# Minibinder variants against Partner of sld5

The target is Partner of sld5 from Anaeramoeba ignava.

Target sequence: MNTEIGVELLKELQRTTEQLPKYDQSLVQKVIEETNRKQEQLHEMVKQKKYEDTISKTKLHILNYMIERNEQILTSYHLERGKKLIEMRWDFGSVIPNQIRENITQNEESFHHEYCQILEDYMNSLDLDLTQDHQPPSNDLYIEVRVLKDYGQIFIDGGQSIVELKKNSRLFLRRVDAENLIREGVLEHIISN

Starting binder sequence: MSSKKKKKRSKKKKKKLFKKFKLKAWRAAYKFLVGEYGDDAGPSFEKWFLKNLDKFLKFLVFR

A model of the two together, with the target as the first chain:
């Protein structure tokens, strides 16, 4: 059994914490095909009733172990990539950078888009008490905000900086970084004339 | 209505909206993983995904 295909897939994922690597369709497909072959072998052995003697029992256990390991590898690969796609929403907003776009599948792009829409709908639902909103004009510059409740750390400036939101603190943030948190009621825009 | 009652009603509404957001995010993640290899994946895929769901949902919601 050549196990290095699955290990190579995990090495790629474990090595990088910075940029989402190109989706390796070829390796994923090879792992899927290997898994299907092992499942066919397992089913054939059961169909032929080869499961009572020690050698056949050992083969069944090994086949089952290989199948489960490969499925775990595939699940972990896709879950870790999904996590990086979510981090992109918080780091870069809803727009996927061109450099990243060439590295993801259509299914991954659709997931990112759907998550962004779900998150935006949620933020709008929290923020849109329009009868009580005192939202400032939509300028693209920095605004001063007051933290209304402890929220923890957030990424700002496209993920280049981390700031901690402590209740009653006053911060100077870009509008794009503050806008959703104002909608959530975590920040209050301080308007200066 | 008193300021305390208004805050309590607003907090309850926000909790309901957050629960709805978590459910929608969960369904999107499930569809994504099933879409990538669900037809070809064995029965262990759903087991491993469901086992790790709470961790993944937490990341989806608060990251």

All structures and binding effects here are computed, not measured.

## 1. F32L

Binder Phe32, in helix 1, rests against target Gly82, Asn107, Glu108 and Phe111. Relative to the starting design, F32L does essentially nothing to predicted binding, so the start remains the running best. Leucine keeps these contacts except Gly82, suggesting that a smaller hydrophobic side chain suffices here.

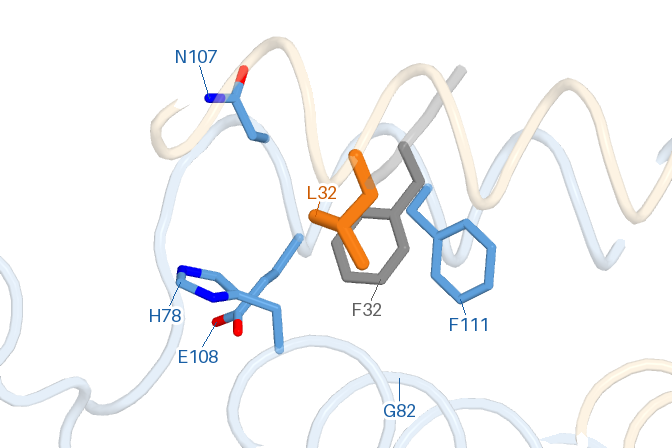
F32L near target Gly82, Asn107, Glu108 and Phe111, with the old side chain gray, the new one orange and target residues blue. Each close-up shows one of several predicted models, with close polar atoms joined by dashes; the discussion ignores those that don't recur across predictions.

## 2. K6P + F49K + F56L

Binder Lys6 and Phe49 only graze target Gln132 and Thr75, respectively, while binder Phe56, in helix 2, lies against target Leu79, Gly82 and Lys83. Carrying these replacements, the binder is expected to attach about as firmly, and the variant is set aside.

The pose shifts, the binder's Pro6 and Lys49 find no steady partner, and its Leu56 retains only target Leu79. A new contact between binder Trp48 and target Glu71 may offset the losses.

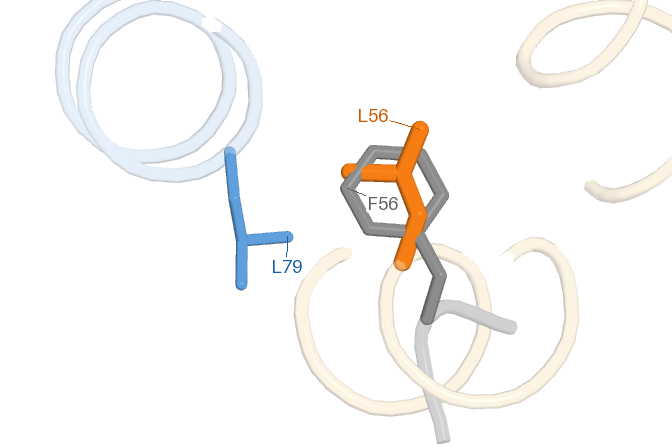
F56L beside target Leu79, with the old binder laid onto the new pose.

## 3. F56L

Binder Phe56, which touches target Leu79, Gly82 and Lys83, is replaced alone. The predicted binding call is no change, and Phe56 stays. Leucine reaches only target Leu79, which binder Leu33 stops touching. The ring's broader coverage appears dispensable in this background.

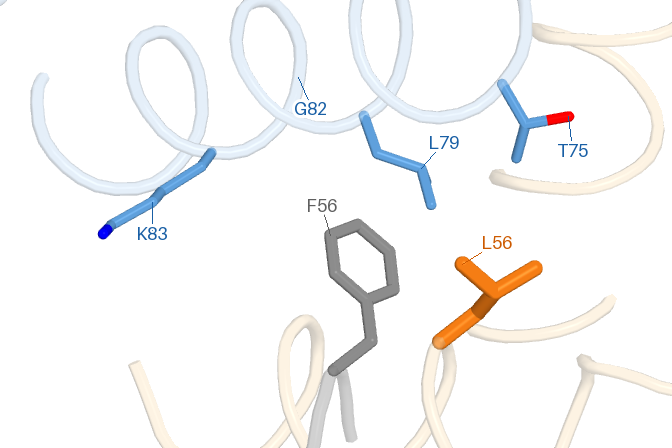
F56L with target Thr75, Leu79, Gly82 and Lys83.

## 4. E36P

Binder Glu36, late in helix 1, hydrogen-bonds to target Tyr23 and Thr105 and contacts His78 and Asn107, but also sits near the target's negatively charged Glu108. Should E36P be adopted, the model has the target held more tightly. This variant becomes the running best.

Proline merely brushes target Asn107, the pose shifts, and binder Asn52 comes against target Leu79. Relief of charge repulsion plausibly outweighs the lost hydrogen bonds, though proline's constraint on the backbone could also contribute.

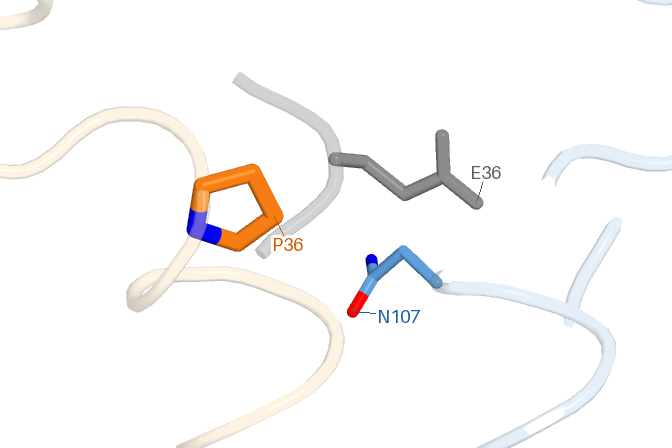
E36P beside target Asn107, with the old binder laid onto the new pose.

## 5. F32Y

Binder Phe32 now contacts target Gly82, Glu108 and Phe111, with a backbone hydrogen bond to Asn107. For the modelled complex, F32Y is an affinity-neutral change and is not kept. Tyrosine adds packing on target His78 and hydrogen bonds to the target backbone at His78 and Gly82, while binder Asn52 leaves target Leu79. The new bonds may only repay the cost of stripping water from the hydroxyl.

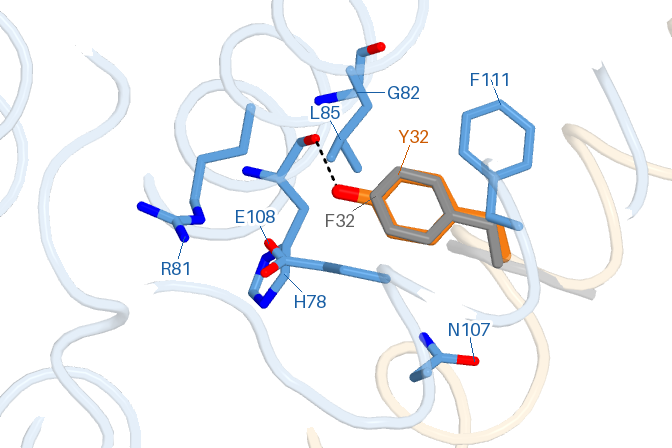
F32Y among target His78, Gly82, Asn107, Glu108 and Phe111.

## 6. S44Y

Binder Ser44, early in helix 2, hydrogen-bonds to target Gln39 and Glu71. Here is the call for S44Y: predicted binding is flat, so serine stays. Tyrosine lies against both target residues but bonds only to Gln39. The pose shifts and helix 1 both gains and loses contacts, so the added bulk seems to rearrange the interface without net benefit.

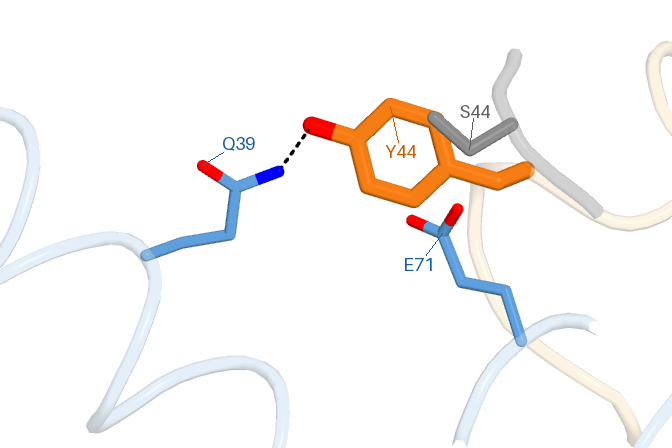
S44Y with target Gln39 and Glu71.

## 7. L23Y + K24L + F56L + F59Q

In binder helix 1, Leu23 has no regular partner and Lys24 leans on target Ile118. In helix 2, Phe56 covers target Leu79, Gly82, Lys83 and Phe111, and Phe59 covers target Lys83, Ile86 and Glu87. Together the replacements do essentially nothing to computed binding, and none is carried forward.

Binder Tyr23 reaches target Tyr142 and Phe172, and binder Leu24 keeps target Ile118. The binder's Leu56 touches only target Thr75 and Leu79, its Gln59 makes little contact, and its Leu60 loses target Tyr115. Gains on one helix may balance losses on the other.

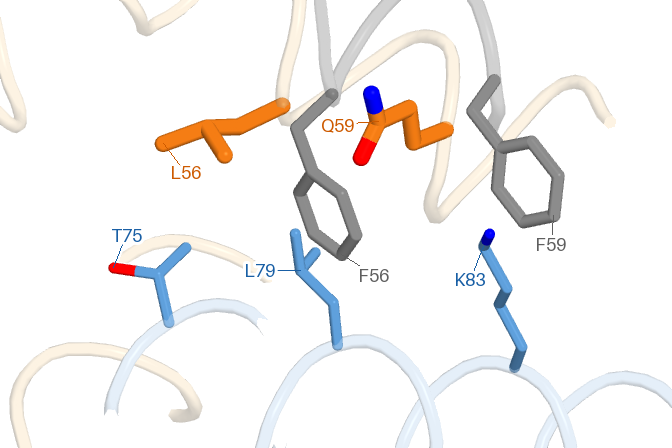
F56L and F59Q near target Thr75, Leu79 and Lys83, with the old binder laid onto the new pose.

## 8. L50V

Binder Leu50, in helix 2, makes no lasting contact with the target. With L50V, the binder is predicted to attach with about equal firmness, and leucine stays. The pose moves, but valine is likewise out of contact, which probably explains the indifference.

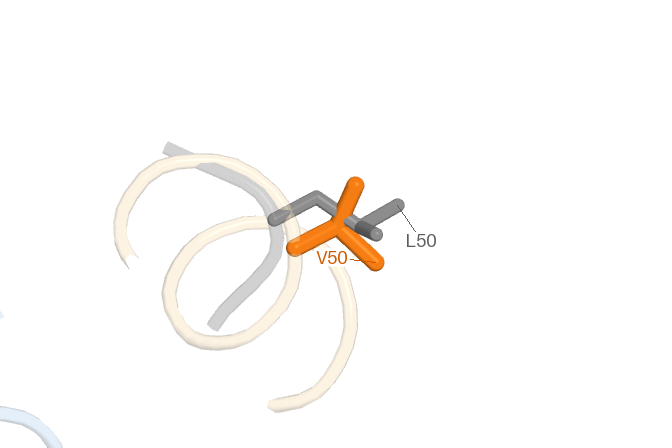
L50V, with the old binder laid onto the new pose and no target residue close enough to draw.

## 9. K14T + K19E + Y30E + L60F

Binder Lys14 skims target Leu126 and Asp129, while binder Lys19 and Tyr30 have no steady partners. Binder Leu60, late in helix 2, sits on target Ile86 and Tyr115, with a backbone hydrogen bond to the latter. The computed binding call is a loss, and the variant is dropped.

Binder Thr14 settles on target Leu126, and neither new glutamate engages. Binder Phe60 loses target Tyr115 and lies on Lys83, Ile86, Glu87 and Trp90. In the shifted pose, the binder's Ser44, Trp48 and Phe59 each lose a contact. The rigid ring may displace helix 2, but no single replacement can be blamed.

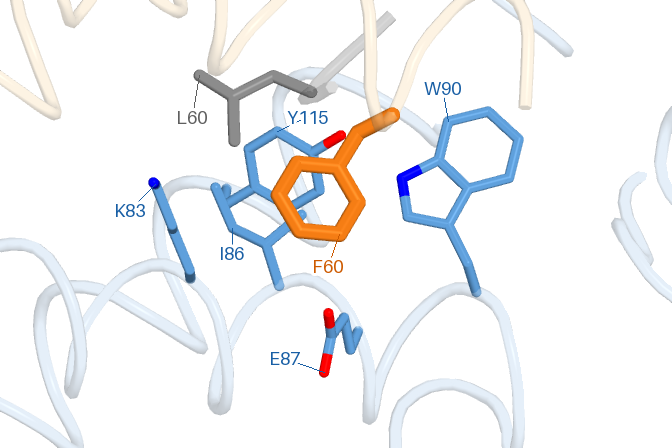
L60F among target Lys83, Ile86, Glu87, Trp90 and Tyr115, with the old binder laid onto the new pose.

## 10. F56L

Binder Phe56, lying on target Leu79, Gly82, Lys83 and Phe111, is replaced again, now with only Pro36 differing from the start. Should F56L be adopted, the target is expected to be held about equally tightly, so it is not kept. The pose shifts and leucine retains only target Leu79. Binder Phe59 and Leu60 also move onto that residue, perhaps compensating for contacts lost along helix 2.

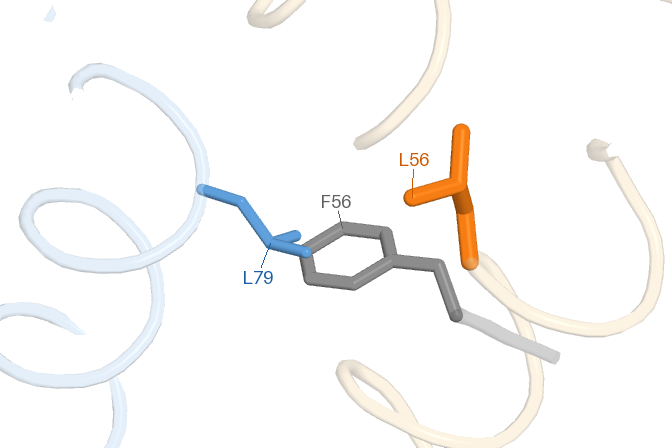
F56L next to target Leu79, with the old binder laid onto the new pose.

## 11. L60M

Binder Leu60 rests on target Ile86 and Tyr115 and bonds to Tyr115 through its backbone. For the modelled complex, L60M is an affinity-enhancing change, and it joins E36P in the running best. Methionine preserves these interactions and also reaches target Phe111. Its flexible, unbranched chain probably fits further into this hydrophobic patch than leucine can.

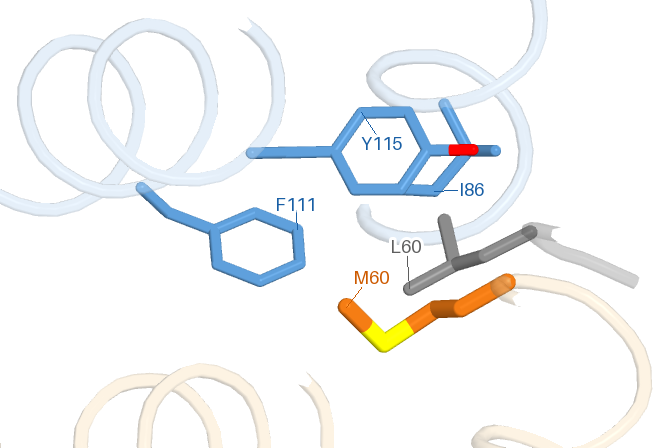
L60M with target Ile86, Phe111 and Tyr115.

## 12. D40H

Binder Asp40, in the loop between the helices, lightly touches target Asn36. The call for D40H is that predicted binding is flat, so aspartate stays. Histidine only grazes target Asn36 and Gln39, and nearby binder Tyr37 trades target Ile32 for Leu74. The loop position seems too peripheral for this replacement to matter.

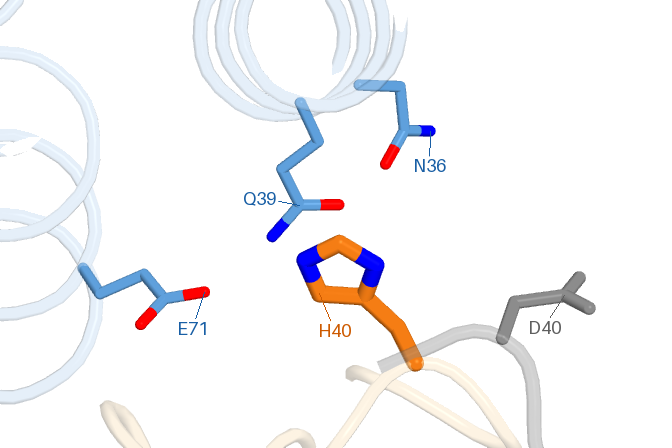
D40H near target Asn36, Gln39 and Glu71.

## 13. K8N + F32Y + F45Q

Binder Lys8 has no steady partner. Binder Phe32 contacts target Gly82, Leu85, Glu108 and Phe111 and bonds through its backbone to Asn107, while binder Phe45, in helix 2, lies on target Glu71 and Leu74. What this variant does to predicted binding is improve it, and all three replacements enter the running best.

Binder Asn8 remains out of contact, Tyr32 again bonds to the target backbone at His78 and Gly82, and Gln45 hydrogen-bonds to target Glu71. An amide plausibly suits that carboxylate better than a phenyl ring does. F32Y alone was neutral earlier, but this variant cannot assign the credit.

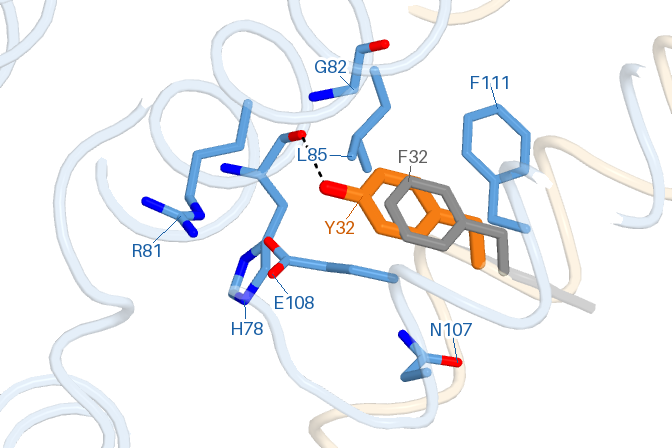
F32Y with target His78, Gly82, Leu85, Asn107, Glu108 and Phe111.

## 14. L17F + Y37T + R63G

In helix 1, binder Leu17 touches target Ser125, and binder Tyr37 touches target Ile32 and Leu74. The binder's terminal Arg63 lies on target Trp90. Carrying these replacements, the binder is predicted to attach far less firmly, and the variant is discarded.

No reliable pose emerges, so new contacts cannot be read. Crowding at binder position 17 or lost packing at 37 and 63 could each be responsible.

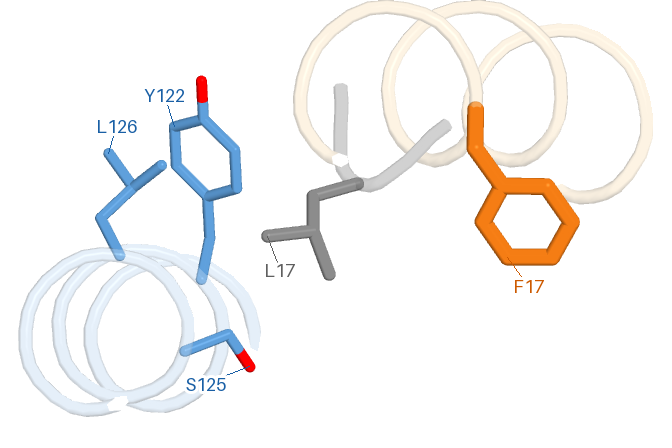
L17F near target Tyr122, Ser125 and Leu126, with the variant laid onto the earlier design's pose.

## 15. L17A + A29G + F56L + F59V

Binder Leu17 touches target Ser125, and binder Ala29 brushes target Phe111. Binder Phe56 covers target Leu79, Gly82, Lys83 and Phe111, and binder Phe59 covers target Lys83, Ile86 and Glu87. The predicted binding call is a gain, making this variant the running best.

Binder Ala17 sits against target Tyr122, and binder Gly29 still only brushes target Phe111. This time binder Leu56 keeps all the ring's partners, while Val59 retains target Lys83 and Ile86. Binder Asn52 gains hydrogen bonds to target Thr75. The smaller side chains may collectively let the helices seat more closely.

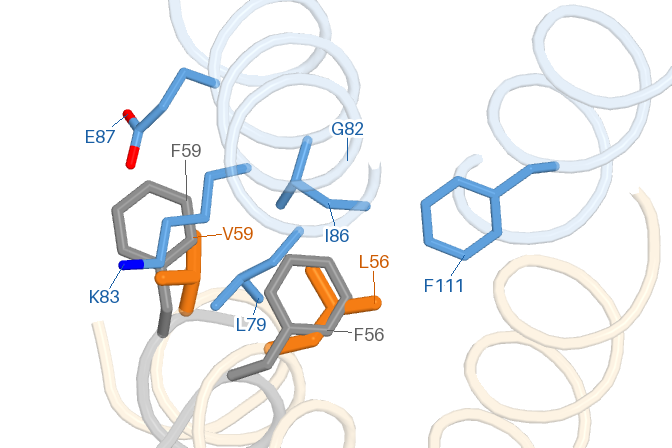
F56L and F59V with target Leu79, Gly82, Lys83, Ile86, Glu87 and Phe111.

## 16. L56F

Binder Leu56, against target Leu79, Gly82, Lys83 and Phe111, reverts to phenylalanine. Should L56F be adopted, the model has the target held more weakly, so leucine stays.

The ring exchanges target Lys83 for Ile86. Binder Trp48 gains a bond to target Glu71 but leaves Thr75, and binder Lys47 loses its salt bridge to target Glu68. Since F56L alone was neutral in earlier designs, leucine's advantage seems to depend on the replacements accumulated around it.

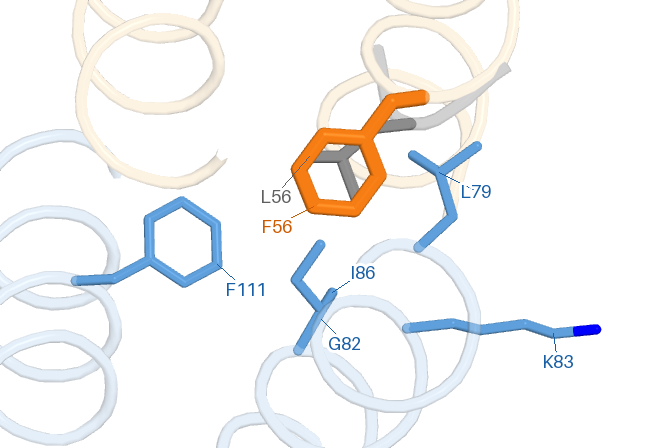
L56F among target Leu79, Gly82, Lys83, Ile86 and Phe111.

## 17. A17F

Binder Ala17 rests against target Tyr122. For the modelled complex, A17F is a strongly affinity-reducing change, and alanine stays. No trustworthy pose is found. Leucine and alanine are both accommodated here, so a bulky, rigid ring probably cannot fit against the target helix. Phe17 alone could therefore account for the result in variant 14.

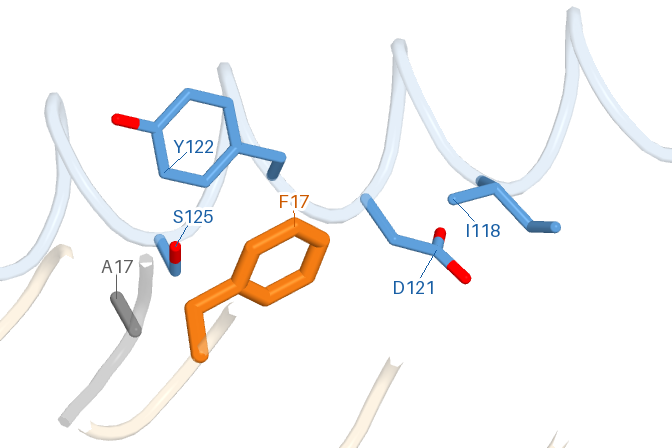
A17F near target Ile118, Asp121, Tyr122 and Ser125, with the variant laid onto the earlier design's pose.

## The overall best design

Variant 15 is the overall best, carrying K8N + L17A + A29G + F32Y + E36P + F45Q + F56L + F59V + L60M. Its predicted binding is far better than the start's, and its interface is modelled with confidence.

Final sequence: MSSKKKKNRSKKKKKKAFKKFKLKAWRAGYKYLVGPYGDDAGPSQEKWFLKNLDKLLKVMVFR

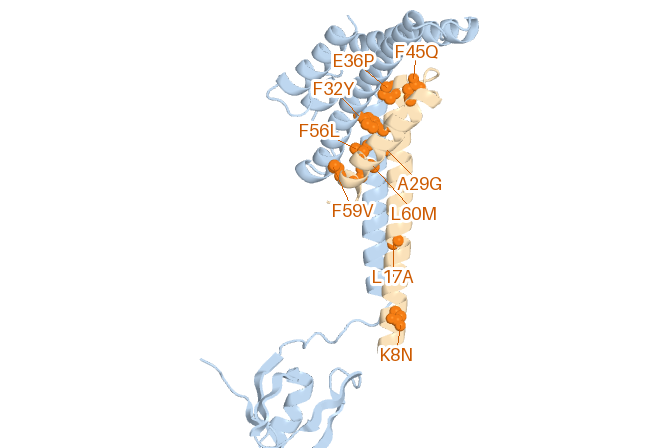
The whole final complex, with the target pale blue, the binder pale orange and side chains that differ from the start as orange spheres.

## What this target wants from a binder

The predictions favor hydrophobic packing from both binder helices. In helix 1, Phe18 and Phe21 cover the target's Ile118, Leu119 and Tyr122 patch, and Lys31 pairs with target Glu114, though none of these was varied. Binder position 17 works with alanine or leucine, while position 32, beside target Phe111, accepts leucine, phenylalanine or tyrosine. At position 36, near target Glu108, proline is preferred to glutamate.

Early in helix 2, the favored design offers hydrogen bonds and complementary charge: binder Gln45, Lys47, Trp48 and Asn52 engage target Glu68, Glu71 and Thr75. Further along, it uses aliphatic side chains against target Leu79, Ile86, Phe111 and Tyr115. Methionine at binder position 60 helps on its own, leucine at 56 helps in the final context, and valine suffices at 59.

The predictions argue against phenylalanine at binder position 17, against restoring it at 56 in the final design, and probably against negative charge at 36. Phenylalanine at 60 is suspect but was never tested alone. Extra bulk at 40 or 44 brings no predicted benefit.